# Mutating a helical minibinder against bacterial ferredoxin

The target is a bacterial ferredoxin: MPSITFVHPDGRAQRIDGGDGESAMQAATRHDVNGILAECGGNAMCATCHVYVDEDWLARLPAMGDDEDALLDGAAAERRANSRLSCQIKLAADLDGLVLNLPDRQL

The starting design is a 67-residue minibinder: NRRLLREAIRRIRISYRVFLRRVERLRAEIERNPGRSAADNVRKFRQKLDAFLTYARSQIRSYLRNQ

In silico complex, binder last:
Amino acid sequence: MPSITFVHPDGRAQRIDGGDGESAMQAATRHDVNGILAECGGNAMCATCHVYVDEDWLARLPAMGDDEDALLDGAAAERRANSRLSCQIKLAADLDGLVLNLPDRQL
Amino acid sequence: NRRLLREAIRRIRISYRVFLRRVERLRAEIERNPGRSAADNVRKFRQKLDAFLTYARSQIRSYLRNQ
Repeated sequence: MPSITFVHPDGRAQRIDGGDGESAMQAATRHDVNGILAECGGNAMCATCHVYVDEDWLARLPAMGDDEDALLDGAAAERRANSRLSCQIKLAADLDGLVLNLPDRQL
Repeated sequence: NRRLLREAIRRIRISYRVFLRRVERLRAEIERNPGRSAADNVRKFRQKLDAFLTYARSQIRSYLRNQ
């Protein structure tokens, strides 16, 4: 089971176990992680599952698609070079230990 | 506040453009799979529509809350 650590804006780290093929957003929702709204349910129609990918993990993620890129410009928190939508990060064994920093708001 | 309304509309417009792209992809998928049931096609379309509407409503609520 790939683990994910969500780092909250106050610095608190929250580690959860995800399932293979599950998105990081889905895992967060199952574990009631605060700070991800996922208003569109992970259908890549919103930017309310916005996360900042830890520097050590960014290059391991697949390329951002056009829809995700467009939606991130509408994120409530500042878009950064390491911004991704957590619904677009599919968990797998090669992402075990993934670290995602939560923005201070999603709306 | 006029700035907050423009931001809400801008965000909704972004999501709407993505929705339209997703609907076009669904149309093409349906044409490639003519044996798929009408119920399955409607379910896929409704999923996309519901996602967009939920987000648009949340943007409106956020705007109103900050009045």

The binder meets the site with two helices. Helix 1 lies against a helical stretch of the target, where acidic D67 and D73 flank hydrophobic L71. It also reaches the target loop around M45, which helix 2 follows from E39 to T48.

Every structure and outcome here is a computed prediction that no experiment has confirmed. Each trial mutates the running best, initially the starting design, and is compared with it.

## Trial 1: R11->H

With R11->H, computed binding goes down sharply. The original arginine, on helix 1, rests against target G74 and hydrogen bonds to its backbone. Histidine may lack the reach for this, but the variant cannot be placed reliably enough to tell.

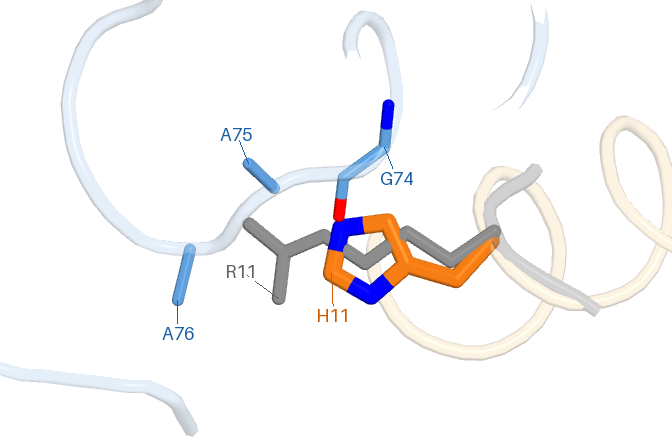
R11->H near target G74, A75 and A76, with the old side chain gray, the new one orange and target residues blue. In every panel, a dashed line is a polar contact in that particular model; the description keeps to bonds found in a majority of the models.

## Trial 2: R11->V

R11->V makes predicted binding weaker. Valine's short side chain cannot donate a hydrogen bond to target G74. That is a plausible cause, though the variant's position on the target is uncertain.

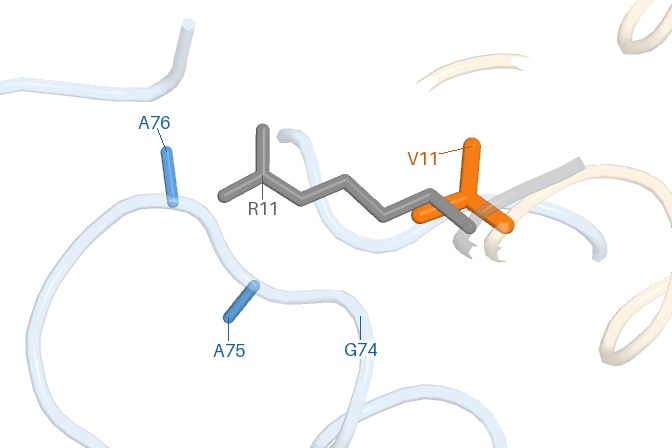
R11->V beside target G74, A75 and A76.

## Trial 3: I14->L + R21->N

Computed binding goes down with I14->L + R21->N. On helix 1, I14 sits against target A70, L71 and D73, while R21 forms a salt bridge with target D67. Leucine changes the shape and asparagine removes the charge. Either could matter, and there is no dependable structure to consult.

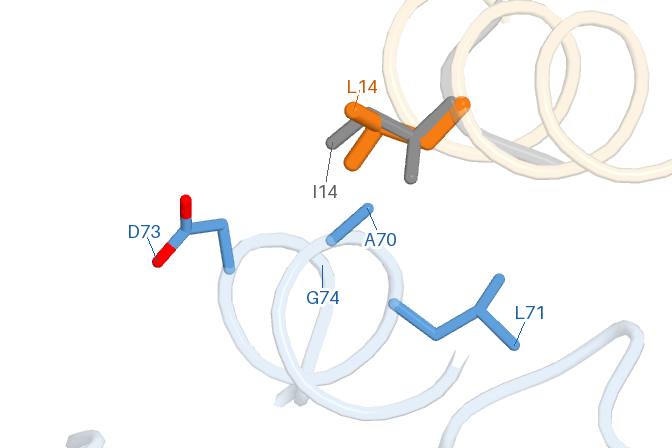
I14->L with target A70, L71, D73 and G74.

## Trial 4: R22->Q

Predicted binding is much stronger with R22->Q. Arginine at this helix 1 position hydrogen bonds to the backbone of target N43. Glutamine keeps that bond and adds others to target D67 and the backbone of target A44, while binder F52 settles against target M45.

An amide can both donate and accept hydrogen bonds, which probably helps it bridge the target's loop and helix. This variant becomes the running best.

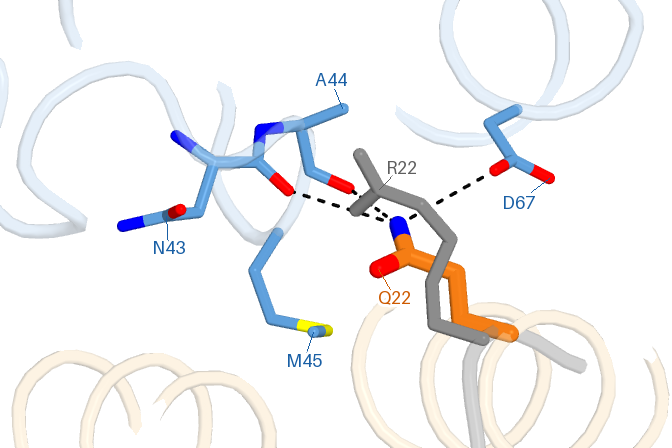
R22->Q among target N43, A44, M45 and D67.

## Trial 5: V18->A

V18->A sends computed binding down. The helix 1 valine fits against target D67 and L71, whereas alanine only grazes target A44 and L71, probably leaving space unfilled. Binder Q22 also loses its bond to target D67, and binder F52 its contact with target M45.

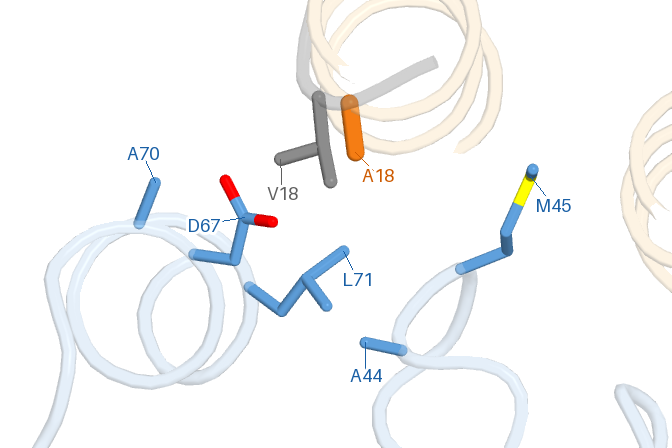
V18->A with target A44, M45, D67, A70 and L71.

## Trial 6: V18->R + F19->Y

With V18->R + F19->Y, predicted binding is far weaker. In the running best, V18 touches target D67 and L71, and its neighbor F19 lies against target M45. Arginine may crowd a space suited to valine, or tyrosine's hydroxyl may be awkward to bury. No trustworthy pose emerges to support either idea.

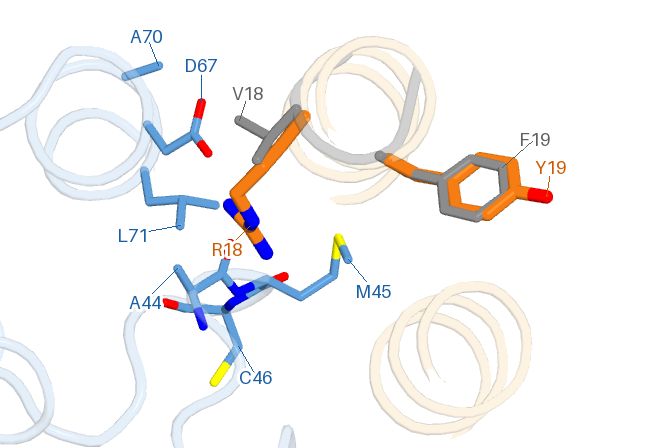
V18->R + F19->Y laid onto the earlier design's pose, near target M45, D67 and L71.

## Trial 7: I14->V + Y55->R

I14->V + Y55->R gives weaker predicted binding. The smaller valine keeps target L71 but lets go of target A70 and D73. On helix 2, Y55 covers target C46 and T48; arginine retains only the C46 contact and bonds to the backbone of target G74, as binder R11 loses its own bond there. Reduced packing at either position could be responsible.

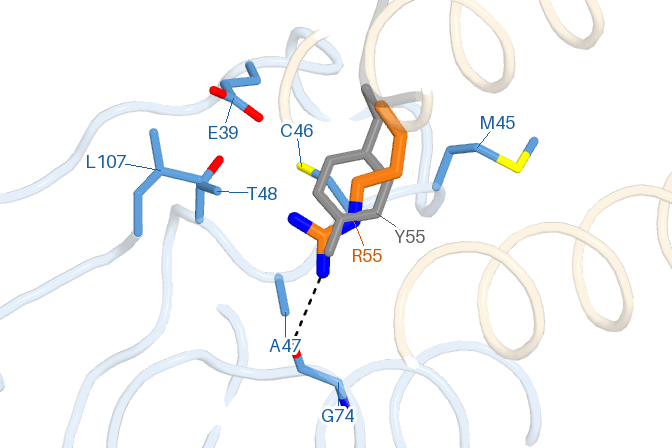
Y55->R with target residues including C46, T48 and G74.

## Trial 8: R10->P + F52->E

Computed binding goes down steeply with R10->P + F52->E. Beforehand, R10 bonds to the backbone of target D73 and F52 leans on target M45. The new arrangement is uncertain, but proline could distort helix 1, and glutamate on helix 2 would bring a charge to a hydrophobic contact.

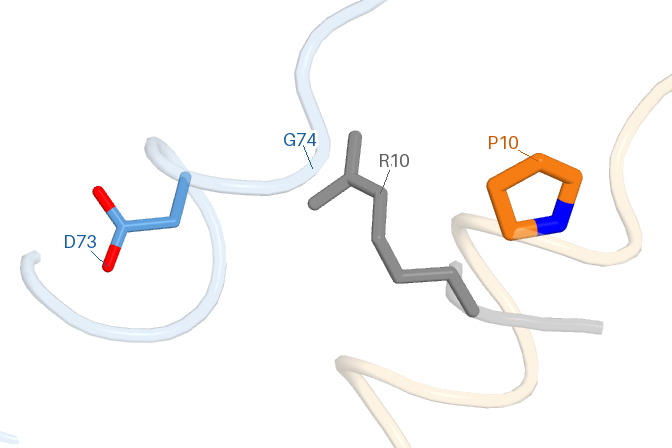
R10->P beside target D73 and G74.

## Trial 9: Q47->S + K48->E

Predicted binding is weaker after Q47->S + K48->E, both on helix 2. Q47 lies against target N43 and hydrogen bonds to it, while serine hardly reaches it. Binder position 48 only brushes target M45 with either side chain. The lost bond is a likely cause, although the charge reversal may contribute.

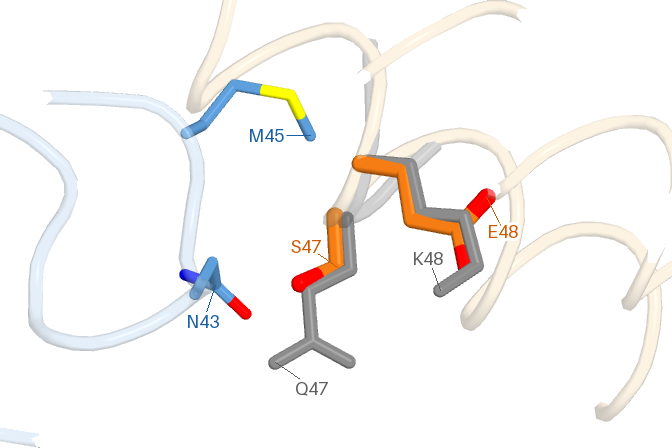
Q47->S + K48->E with target N43 and M45.

## Trial 10: F52->Y

F52->Y leaves computed binding essentially unchanged. Both rings rest on target M45, suggesting that the aromatic surface does the work and the hydroxyl adds little. The running best keeps phenylalanine.

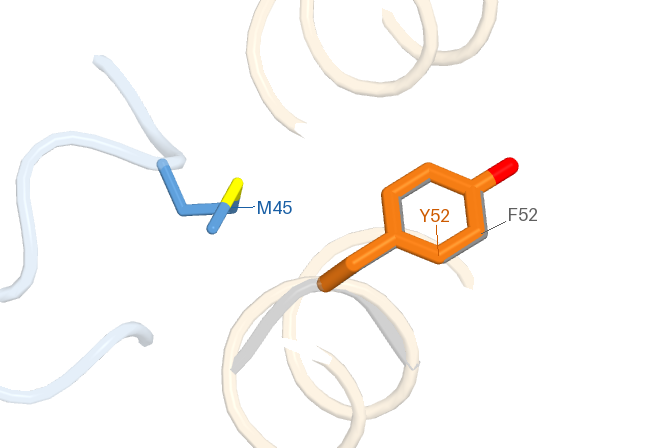
F52->Y next to target M45.

## Trial 11: K48->Y + A51->W

K48->Y + A51->W makes predicted binding much weaker. Tyrosine makes fuller contact with target M45 than lysine does, and tryptophan touches target C40, N43 and M45, just as alanine does. Those contacts alone do not explain the drop. However, binder Q47 loses its hold on target N43, so the added bulk may disturb how helix 2 sits.

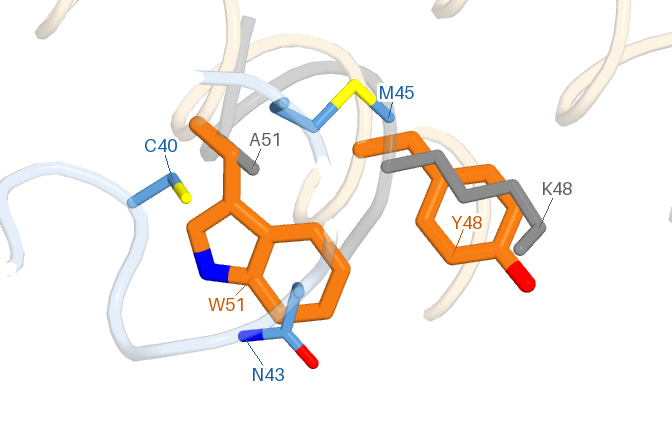
K48->Y + A51->W with target C40, N43 and M45.

## Trial 12: S58->L + S62->H

Computed binding goes up with S58->L + S62->H, toward the end of helix 2. Leucine trades serine's hydrogen bond to target E39 for packing against target L37, E39 and L107. Histidine also reaches target L107, where S62 has no lasting partner.

Covering this largely hydrophobic patch probably helps, though neither mutation can be credited alone. Both join the running best.

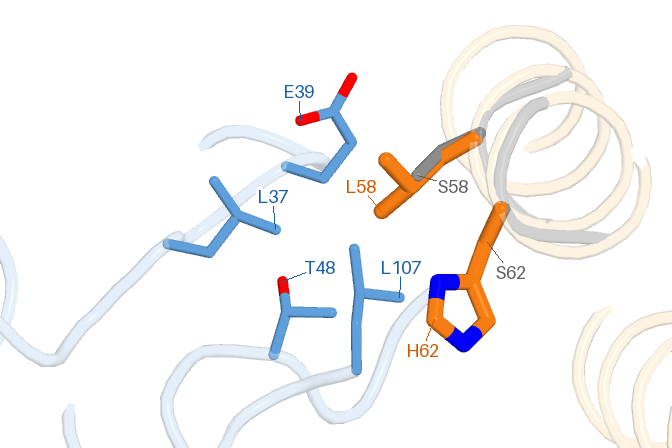
S58->L + S62->H with target L37, E39, T48 and L107.

## Trial 13: Q22->Y + Y55->M

With Q22->Y + Y55->M, predicted binding is weaker. Tyrosine at 22 gives up glutamine's bonds to target A44 and D67 and finds no stable replacement. Methionine at 55 holds target C46 but misses target T48. Both losses could contribute.

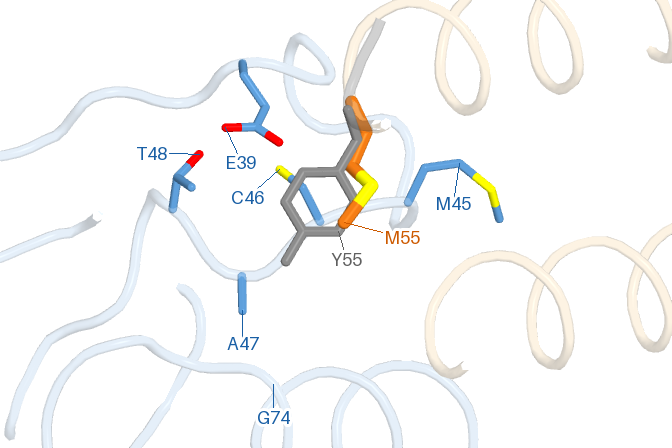
Y55->M with target residues including M45, C46 and T48.

## Trial 14: L58->D

L58->D brings computed binding down. Aspartate loses leucine's contacts with target L37 and L107 and stays beside target E39, which is also negative. Repulsion likely compounds the loss of hydrophobic contact.

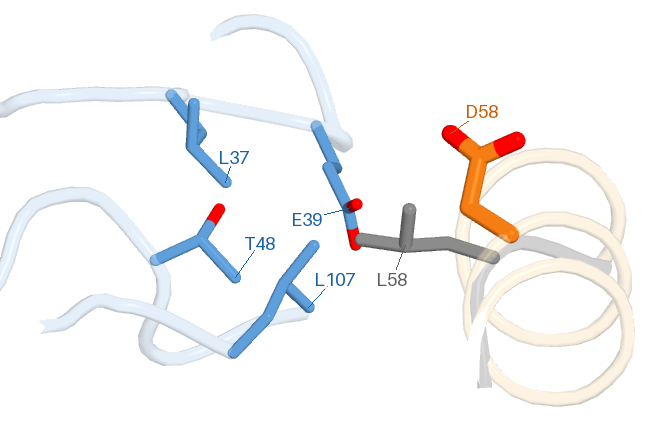
L58->D near target L37, E39, T48 and L107.

## Trial 15: R61->W

Predicted binding holds about steady with R61->W. Arginine skims target E39, and tryptophan skims target L107. This helix 2 position seems too peripheral to matter much, and R61 stays.

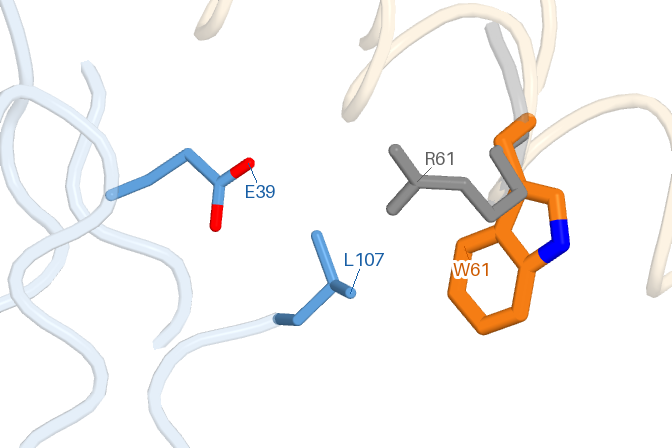
R61->W with target E39 and L107.

## Trial 16: A51->K + L58->D

Computed binding goes down heavily with A51->K + L58->D. Aspartate again faces target E39. Lysine keeps alanine's contact with target N43 but loses target M45, while binder Q47 loses its hydrogen bond and binder F52 its packing. The drop exceeds that of L58->D alone, suggesting that a long, charged side chain fits poorly at 51.

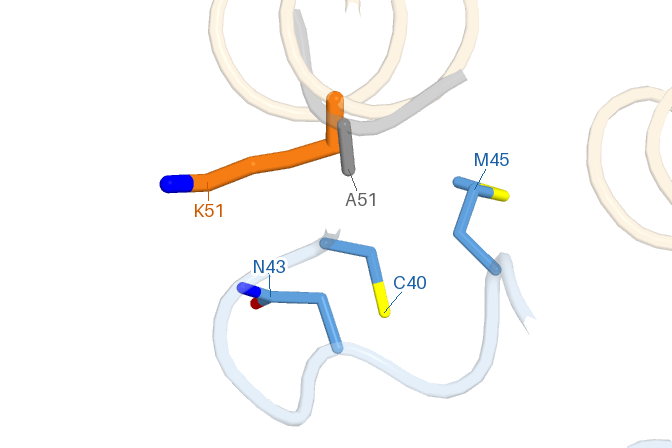
A51->K beside target C40, N43 and M45.

## Trial 17: R11->H + Y55->L

R11->H + Y55->L leaves predicted binding far weaker. Histidine keeps arginine's backbone bond to target G74 and adds another to target A47, while leucine retains target C46 but loses target T48. These contacts hardly explain so large a drop. R11->H also fares badly alone in trial 1, so it may be costly despite its hydrogen bonds.

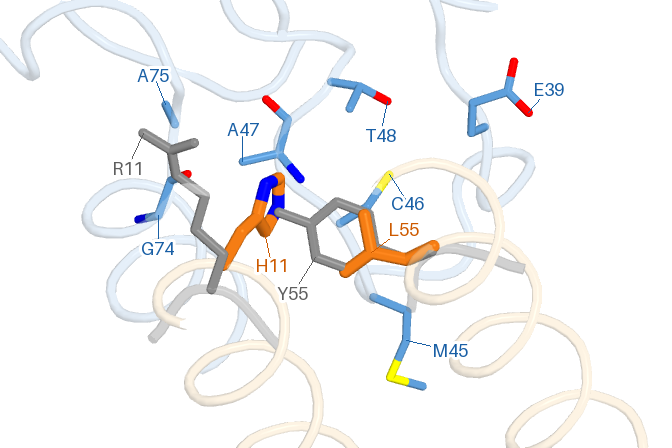
R11->H + Y55->L with target residues including C46, A47, T48 and G74.

## Trial 18: A8->V + T54->S

Predicted binding is stronger with A8->V + T54->S. Position 8, on helix 1, has no consistent target contact before or after. On helix 2, threonine's packing against target E39 gives way to a hydrogen bond from serine.

Elsewhere, binder R11, K48 and A51 gain contact with target A76, M45 and C40, respectively, although R11 loses its bond to target G74. The serine bond or a subtle repositioning may explain the gain, but the mutations are not tested separately. Both are carried forward.

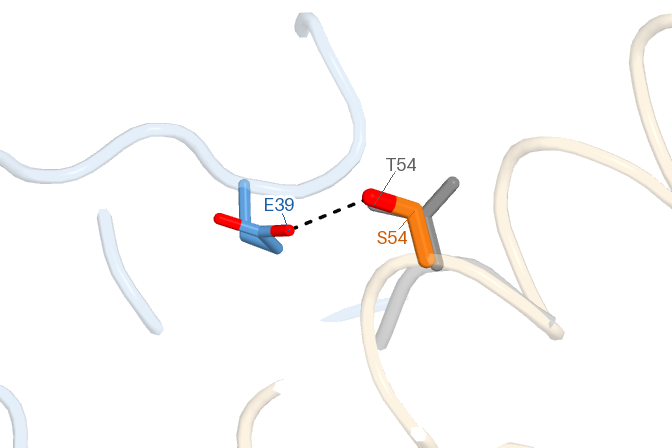
T54->S next to target E39.

## The overall best design

The best design carries A8->V + R22->Q + T54->S + S58->L + S62->H, and its predicted binding is much stronger than the starting design's, with a confidently modelled interface.

Its sequence is: NRRLLREVIRRIRISYRVFLRQVERLRAEIERNPGRSAADNVRKFRQKLDAFLSYARLQIRHYLRNQ

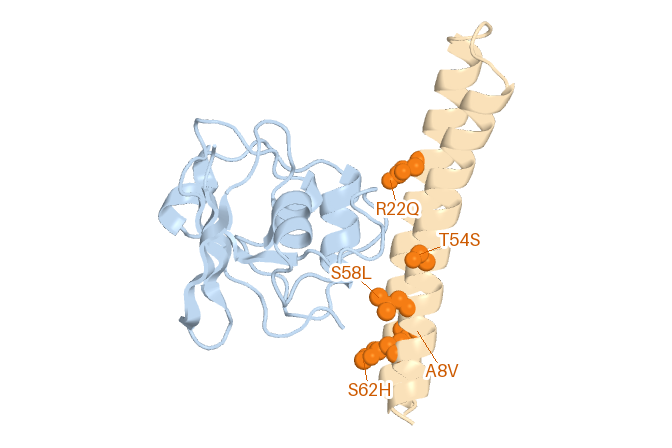
The whole final complex, with the target pale blue, the binder pale orange and side chains that differ from the start as orange spheres.

## What this target wants from a binder

On helix 1, the predictions favor glutamine at 22, linking the target's N43 and A44 backbone to its D67. They also favor arginine at 11, beside target G74, and the branched hydrophobic side chains of I14 and V18 over target L71. The best design keeps R21 and R25 paired with target D67.

On helix 2, they favor Q47 against target N43, a small alanine at 51, an aromatic ring at 52 for target M45, and tyrosine at 55 across target C46 and T48. Serine at 54 bonds to target E39, while L58 and H62 extend the interface to target L107. Much of this evidence comes from paired mutations, so individual preferences are less certain.

The predictions argue against histidine or valine at binder position 11, shrinking V18, and a negative charge at 58. More tentatively, they disfavor bulk at 51, a charge at 52 and proline within helix 1.